# Designing a minibinder against a death-on-curing family protein

The target was a death-on-curing family protein from Bacillaceae, or possibly one domain of it. Its site spanned helices, a short strand and nearby loops, mixing hydrophobic side chains with many acidic ones.

The target sequence was: MKIESLRPEHIRMFHDMALKEFGGLPGEHEPSLIDSLAYKPFQIYNFGGHTYEPYPGLFMKAAVYMHTLSSNQYFVDGNKRTAYITAASFLELNGYVVVISDWELYFASKLVANKKWSLETLAGWLEINSVPESQYTEDMEPSKETLLQLYKEYIDLLNELEIQEILTEEEVEERKELQKLLDDMQ

The starting minibinder, 87 residues long, was: MKKKEKEKIVIELLEDALKIENSSSSVKEFFKSLRAALKRFGDIGILFDILDYFEEKIKNSNESYEIILQAFILLLRFFLRRSRIRR

Predicted complex (target, then binder):
């Protein structure tokens, strides 16, 4: 099965739309970083006739886009939003639909950015929460187990940020809303 | 016509657009058709905002029509699916 890559202009257009929808300042901190990112998931190394593919498989490649954008400041603003839009769009290009709302996708981006999720954890999470487009129906939702696990991990992150005295007012409100939702689900 | 059927028609029109030859007249005809279809379905504000952005981008970019249109389709699918999955 041939996996299609994104082009640098795809990622830049995803970023432009992330800013339009969620706000923030435009700009890329360093030239060509987005050019390199577009093809980073498809890197292959050859060592004397041996081939090494660091990021094998569709969901690992999607995770590379999201993990890299979430963890680095390639753009001035909108990196986490661009990260999950890019990963979901890459999967869509390759015939898979991510069945996760933008709210939970943003939490995943935050967990990655704060080093709580590895590349491999993100790849697995994307895989269990995606379906082939041919099997997608509009009433599909993430499993209760997926949501419970994510919400607990995100609350733990916010508690850690509070201890470090870097929790924002917006995150205080997020934690309150999420705790209510978690209590109602259990 | 139900919202689900309207959205399916819009997505099908967009996918057909990937088969249009890359020319300025073909691009203009595509956007004219898409705007007409969206107006028939009522106010779907976010889709019009994305469309306005896309038209500006294609006028101002040196990238091929196919690359820009593909990005546009991916963005529309992303936001349409998120509106159905909303929490």
């Amino acid at each position: 099965m041939k996996i299609e890559s994104l082009r640098p202009e795809h990622i830049r257009m995803f970023h432009d739309m992330a800013l339009k929808e969620f706000g923030g300042l435009p700009g890329e901190h360093e030239p060509s970083l987005i050019d390199s990112l577009a093809y980073k998931p498809f890197q292959i190394y050859n060592f004397g006739g041996h081939t090494y593919e660091p990021y094998p498989g569709l969901f690992m490649k999607a995770a590379v886009y999201m993990h890299t954008l979430s963890s680095n400041q390639y753009f001035v603003d909108g990196n986490k939003r661009t990260a999950y839009i890019t990963a979901a769009s890459f999967l869509e290009l390759n015939g898979y639909v991510v069945v996760i709302s933008d709210w939970e996708l943003y939490f995943a981006s935050k967990l990655v950015a704060n080093k709580k999720w590895s590349l491999e954890t993100l790849a697995g999470w994307l895989e269990i929460n995606s379906v082939p487009e041919s099997q997608y129906t509009e009433d599909m939702e993430p499993s209760k187990e997926t949501l419970l696990q994510l919400y607990k991990e995100y609350i733990d992150l916010l508690n850690e940020l509070e201890i470090q005295e870097i929790l924002t007012e917006e995150e205080v409100e997020e934690r309150k809303e999420l705790q209510k939702l978690l209590d109602d689900m259990q | 016509m139900k919202k689900k059927e309207k959205e399916k028609i819009v997505i099908e029109l967009l996918e057909d657009a990937l088969k249009i030859e890359n020319s300025s007249s073909s691009v203009k005809e595509f956007f004219k058709s898409l705007r007409a279809a969206l107006k028939r379905f009522g106010d779907i504000g976010i889709l019009f905002d994305i469309l306005d952005y896309f038209e500006e981008k294609i006028k101002n970019s040196n990238e091929s029509y196919e690359i820009i249109l593909q990005a546009f389709i991916l963005l529309l699918r992303f936001f349409l699916r998120r509106s159905r999955i909303r929490r």

Every structure and binding effect here came from computation, not from measurement. In the starting model, the binder's fourth helix ran from target H10 and F14 toward target E92 and V98, its third helix lay along target M13 and M17, and its first reached target E138. Each mutant was made from the best design so far, the parent sequence, and compared with it.

1. For I50V+A71L, predicted binding was far lower. Binder I50, in the third helix, had rested on target M17, and binder A71, in the fourth, on target H10 and M13. The mutant could not be placed reliably, so there were no new contacts to explain the loss, and neither swap could be singled out.

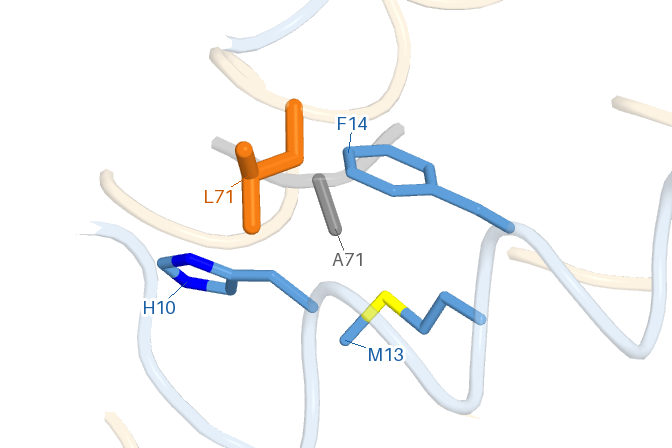
Binder A71L is shown with the old side chain in gray, the new one in orange, and target H10, M13 and F14 in blue. Here and below, any dashes link polar atoms that lie close in one sampled model; the text goes by what most predictions agree on, which may be fewer bonds.

2. Given D49A+Q70G, the mutant was expected to roughly equal the parent sequence in binding. Alanine gave up contact with target K20 but removed a negative charge near target E21. Glycine lost a hydrogen bond to target H10 and contact with target L93. Either these contacts mattered little, or reduced repulsion offset their loss.

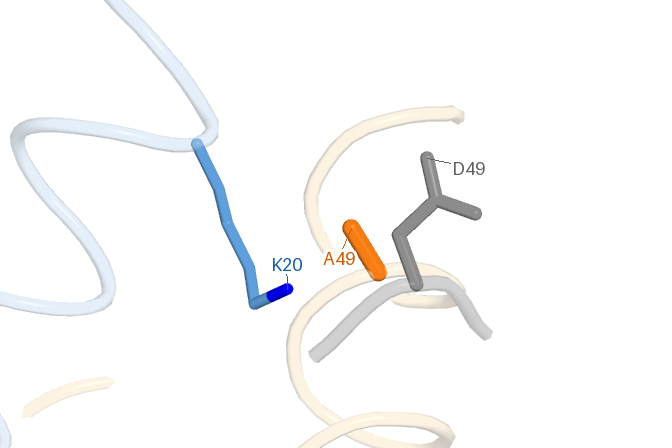
Binder D49A is shown beside target K20.

3. Introduced into the parent sequence, S61E+R77Y produced essentially no net change in predicted binding. Binder loop position 61 hardly engaged the target in either form. Tyrosine at 77 still leaned on target E92 but lost arginine's salt bridges to target E92 and E133, suggesting that these were dispensable here.

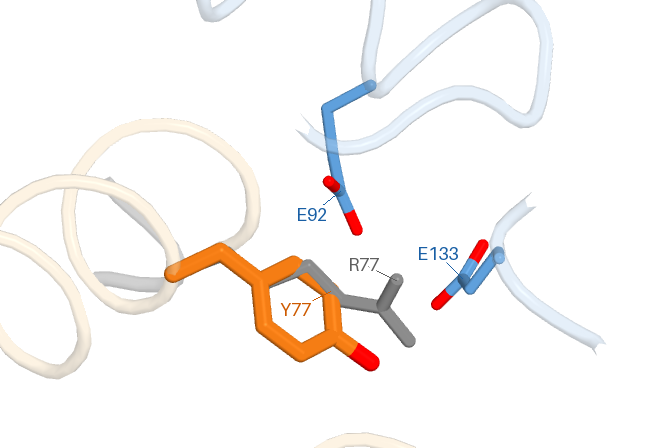
Binder R77Y is shown with target E92 and E133.

4. Taken as a pair, I46M+A71M appeared to strongly disfavor modelled binding. Binder M46 kept the contact with target E21, and binder M71 reached target E9 as well as H10 and M13. However, binder I50 came away from target M17, so the longer side chain at 71 may have wedged the helices apart.

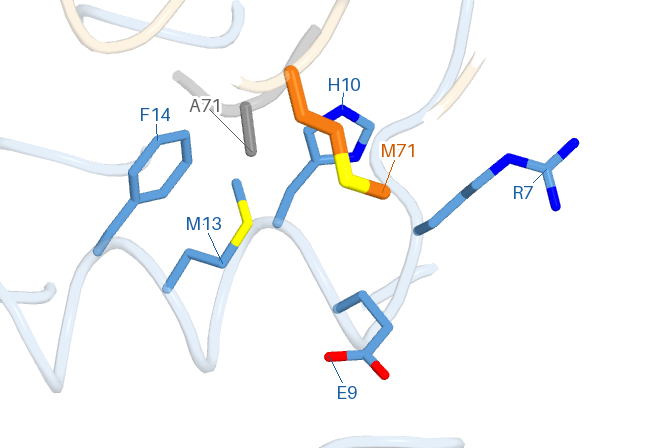
Binder A71M is shown among target R7, E9, H10, M13 and F14.

5. Binding after A71L+R82Y+R87D was predicted to be far weaker. Binder R82 had hydrogen-bonded to the backbone of target V98 and I100, and binder R87 had touched target W103. No dependable arrangement emerged to show what replaced these contacts, although suspicion fell on A71L, shared with mutant 1.

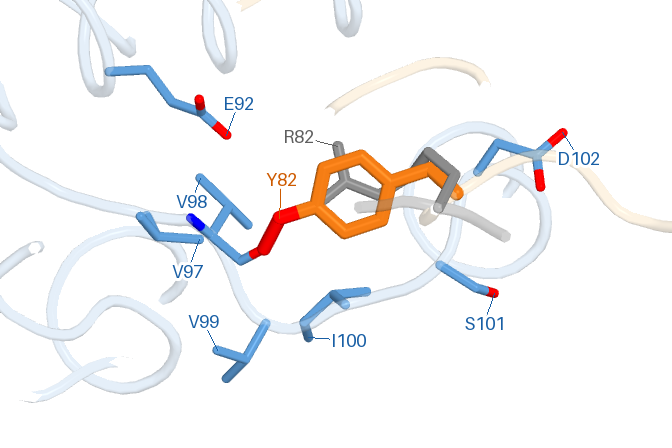
Binder R82Y is shown with target E92 and the stretch from V97 to D102.

6. For I67D+F78H+I85R, computed binding was about steady. Binder D67 gained a salt bridge to target R7, though close to the negative target E9. Histidine at 78 left target Y84 and A88 and hydrogen-bonded to target D102, while binder residue 85 let go of target V99, I100 and S101. Gains and losses may have cancelled.

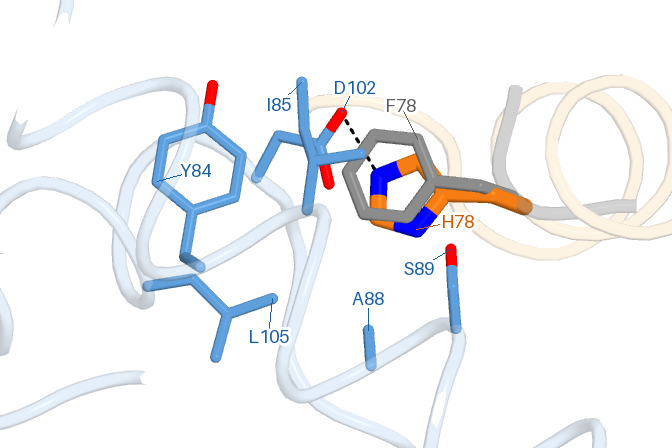
Binder F78H is shown with target Y84, I85, A88 and D102.

7. Given K4L+F54R, the mutant was expected to fall short of the parent sequence in binding. Leucine at 4 lost touch with target E138. Binder F54 had rested on target M13; arginine kept that contact, adding a hydrogen bond to target R12's backbone and a salt bridge to target D16. Other third-helix contacts shifted, so the new bonds may have come at the cost of fit.

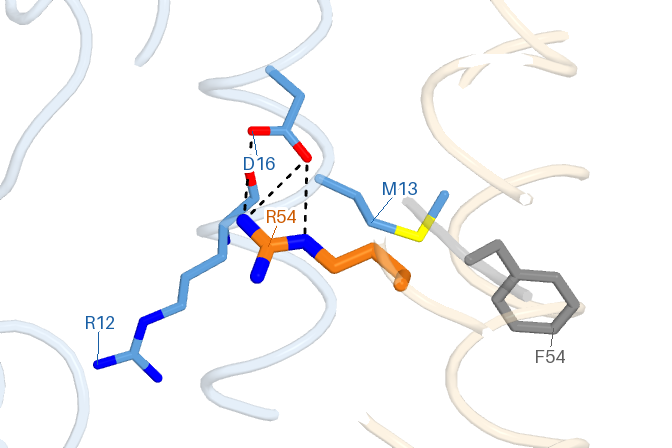
Binder F54R is shown with target R12, M13 and D16, the old binder laid onto the new pose.

8. Introduced into the parent sequence, I50L+Y53W+L74M produced a loss in predicted binding. Binder L50 still met target M17, but tryptophan at 53 lost tyrosine's hydrogen bond to target D16. Methionine at 74 exchanged target E92 and L93 for L6 and H10. Keeping side chains hydrophobic or aromatic was apparently not enough, though no single swap could be blamed.

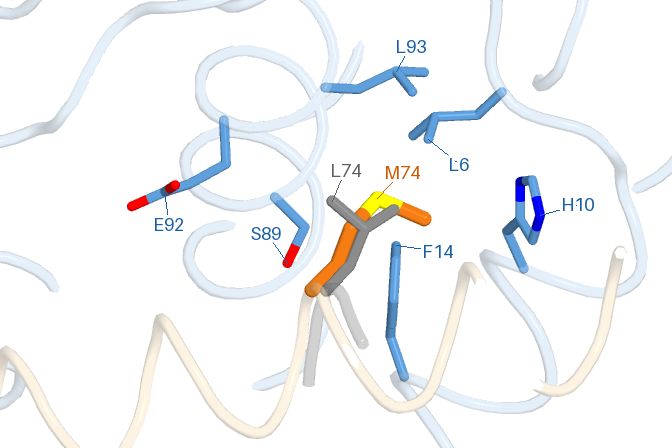
Binder L74M is shown among target L6, H10, F14, S89, E92 and L93.

9. Taken together, E63D+I68D appeared to disfavor binding in the model. Shortening binder loop residue 63 withdrew it from target E9. Binder residue 68 traded hydrophobic contact with target M13 for a salt bridge to target R7, and binder I67 lost its backbone hydrogen bond to target H10. The new charge pair probably could not repay those losses.

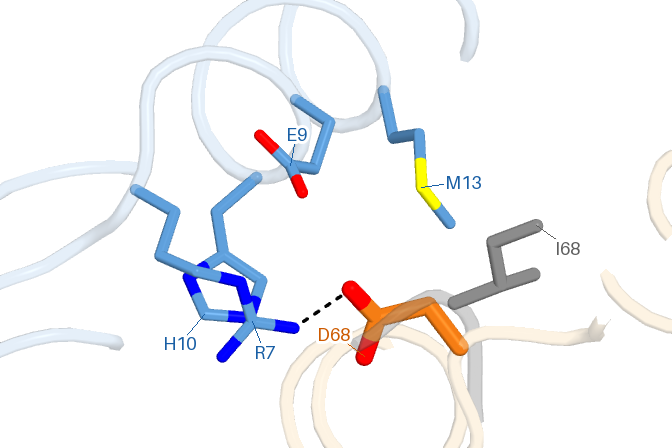
Binder I68D is shown with target R7, E9, H10 and M13.

10. Binding after A71L+L75H+R77K was computed to be far weaker. Binder L71 now reached target F14, while the more polar histidine at 75 lost F14 and kept only target M17. Binder K77 bridged to target E133 but not E92. As in mutant 4, binder I50 left target M17, again suggesting crowding at 71.

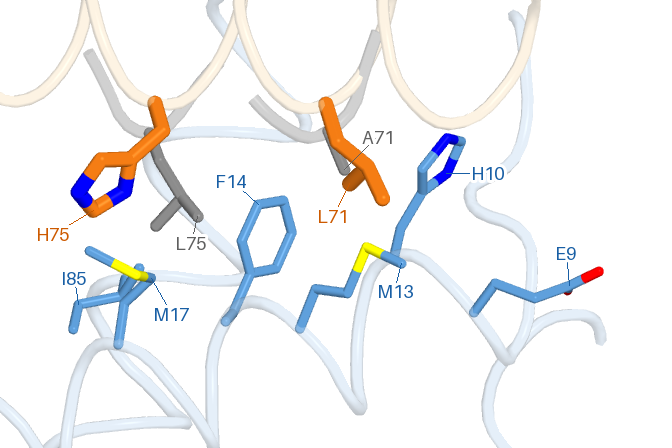
Binder A71L+L75H is shown with target H10, M13, F14 and M17.

11. For S61P+A71F, predicted binding was far lower. Binder S61 had only grazed target E9, whereas binder A71 had sat against target H10 and M13. The mutant gave no trustworthy complex to inspect. Proline may have strained the loop, but every enlargement of A71 had accompanied a large loss, making lack of room the simpler inference.

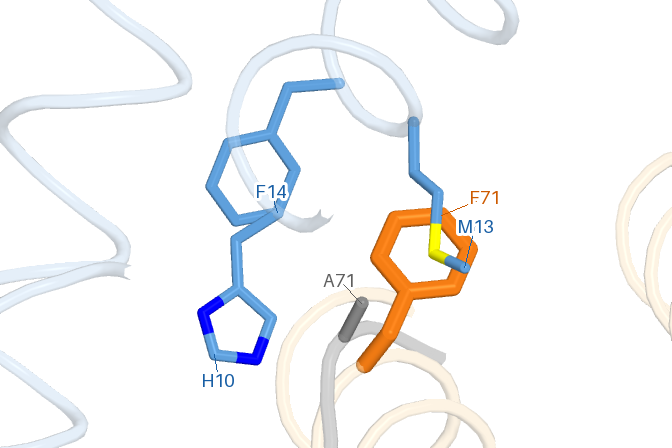
Binder A71F is shown with target H10, M13 and F14.

12. Given K4V+E7K, the mutant was expected to surpass the parent sequence in binding. In the first helix, binder V4 preserved the contact with target E138, and binder K7 settled against that glutamate, where E7 had placed a like charge. Turning repulsion into attraction was a plausible reason, although the swaps were not separated. Both were carried forward into the new parent sequence.

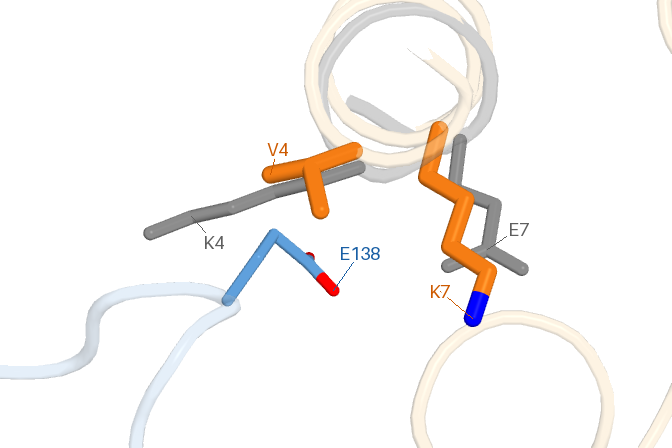
Binder K4V+E7K is shown with target E138, the old binder laid onto the new pose.

13. Introduced into that parent sequence, I50V+I67D+R77K produced a gain in predicted binding. Binder V50 still touched target M17, and binder K77 kept the salt bridges to target E92 and E133. Binder D67 added one to target R7 while retaining the backbone hydrogen bond to target H10. That bridge may have helped, but it had also formed in mutant 6, among different swaps, without a net gain. All three swaps joined the parent sequence.

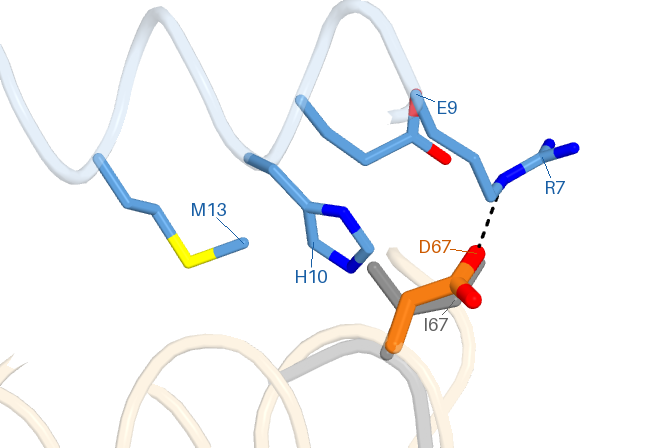
Binder I67D is shown with target R7, E9, H10 and M13.

14. Taken as a pair, A71G+R82Q appeared to disfavor computed binding. Glycine only brushed target H10, M13 and F14, and may have loosened its helix. Glutamine at 82 hydrogen-bonded to the backbone of target I100 and D102, where arginine had held V98 and I100. Either swap could have caused the loss.

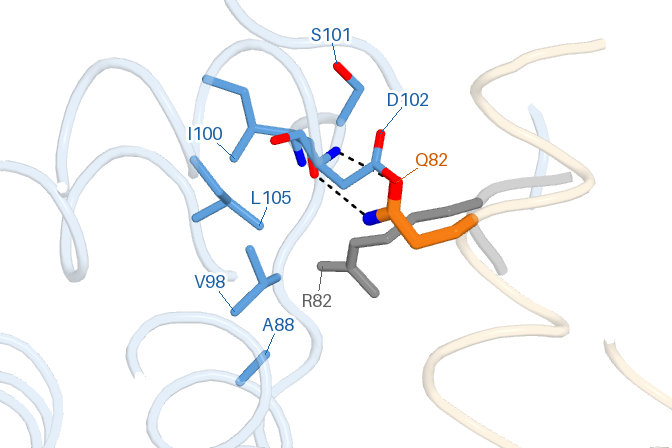
Binder R82Q is shown with target V98, I100, S101 and D102.

15. Binding after D67E+L75R+I85S was predicted to be far weaker. Binder E67 kept the salt bridge to target R7, and binder residue 85 made little contact before or after. Arginine at 75 gained a salt bridge to target E21 but abandoned target F14, as histidine had. Placing a charge on that hydrophobic patch seemed the likeliest cost.

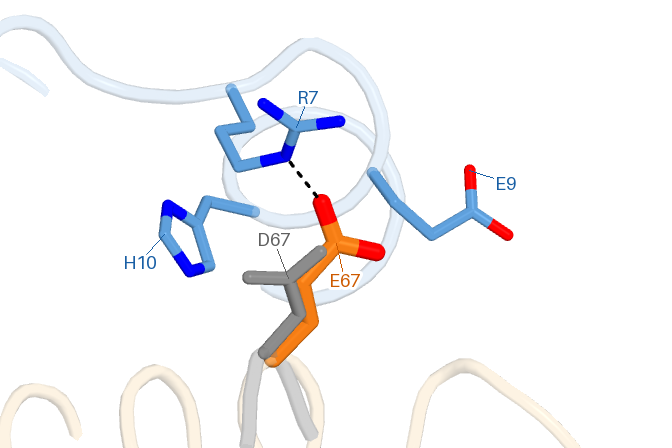
Binder D67E is shown with target R7, E9 and H10.

16. For K19E+Q70T+F78Y, modelled binding was about steady. Binder position 19 had no lasting target contact either way, and threonine at 70 touched target H10 without glutamine's hydrogen bond. Tyrosine at 78 stayed on target Y84, I85 and A88, trading contact with target L105 for a hydrogen bond to target D102. These swaps were not kept.

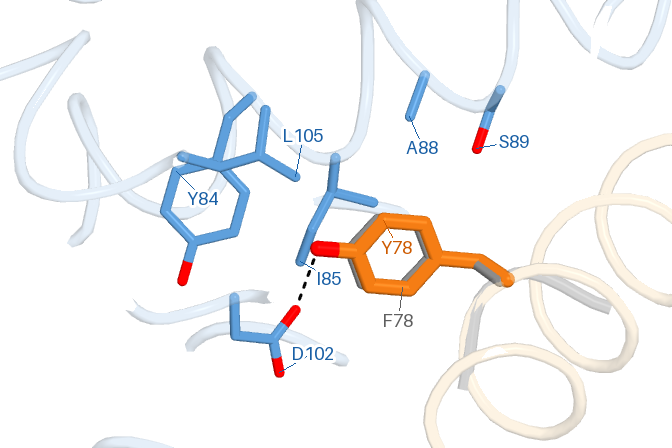
Binder F78Y is shown with target Y84, I85, A88, D102 and L105.

The best design overall was mutant 13, carrying K4V+E7K+I50V+I67D+R77K. It was predicted to bind far better than the start, with a confidently modelled interface.

Its sequence was: MKKVEKKKIVIELLEDALKIENSSSSVKEFFKSLRAALKRFGDIGILFDVLDYFEEKIKNSNESYEDILQAFILLLKFFLRRSRIRR

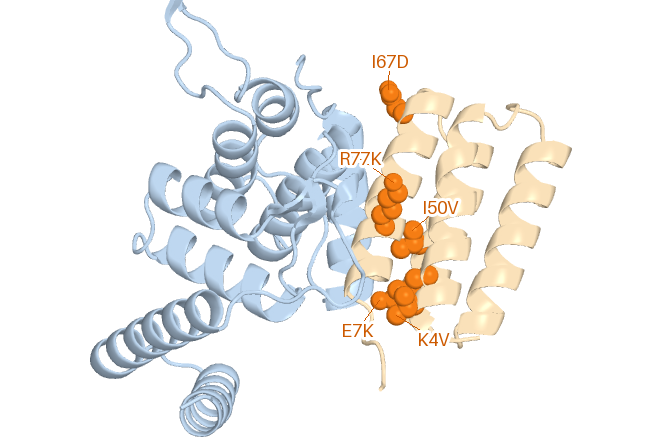
The whole final complex is shown with the target in pale blue, the binder in pale orange, and side chains that differ from the start as orange spheres.

What, then, did this target want? The predictions favored a close-fitting hydrophobic center: binder A71 against target H10 and M13, binder L74 and L75 on target F14, and binder V50, Y53, F54 and I68 over target M13 and M17. They also favored keeping binder R82 on the backbone of target V98 and I100. Around the rim, they favored complementary charges, with binder K7 by target E138, binder D67 by target R7, and binder K77 and R81 facing target E92 and E133. Binder positions 49, 70 and 77 seemed forgiving, and 78 accepted other aromatic rings.

The predictions argued most consistently against anything larger than alanine at binder position 71, and more tentatively against glycine there or polar and charged side chains at 54, 68 and 75, even when these made new salt bridges. Because swaps always came in groups, each of these preferences remained an inference.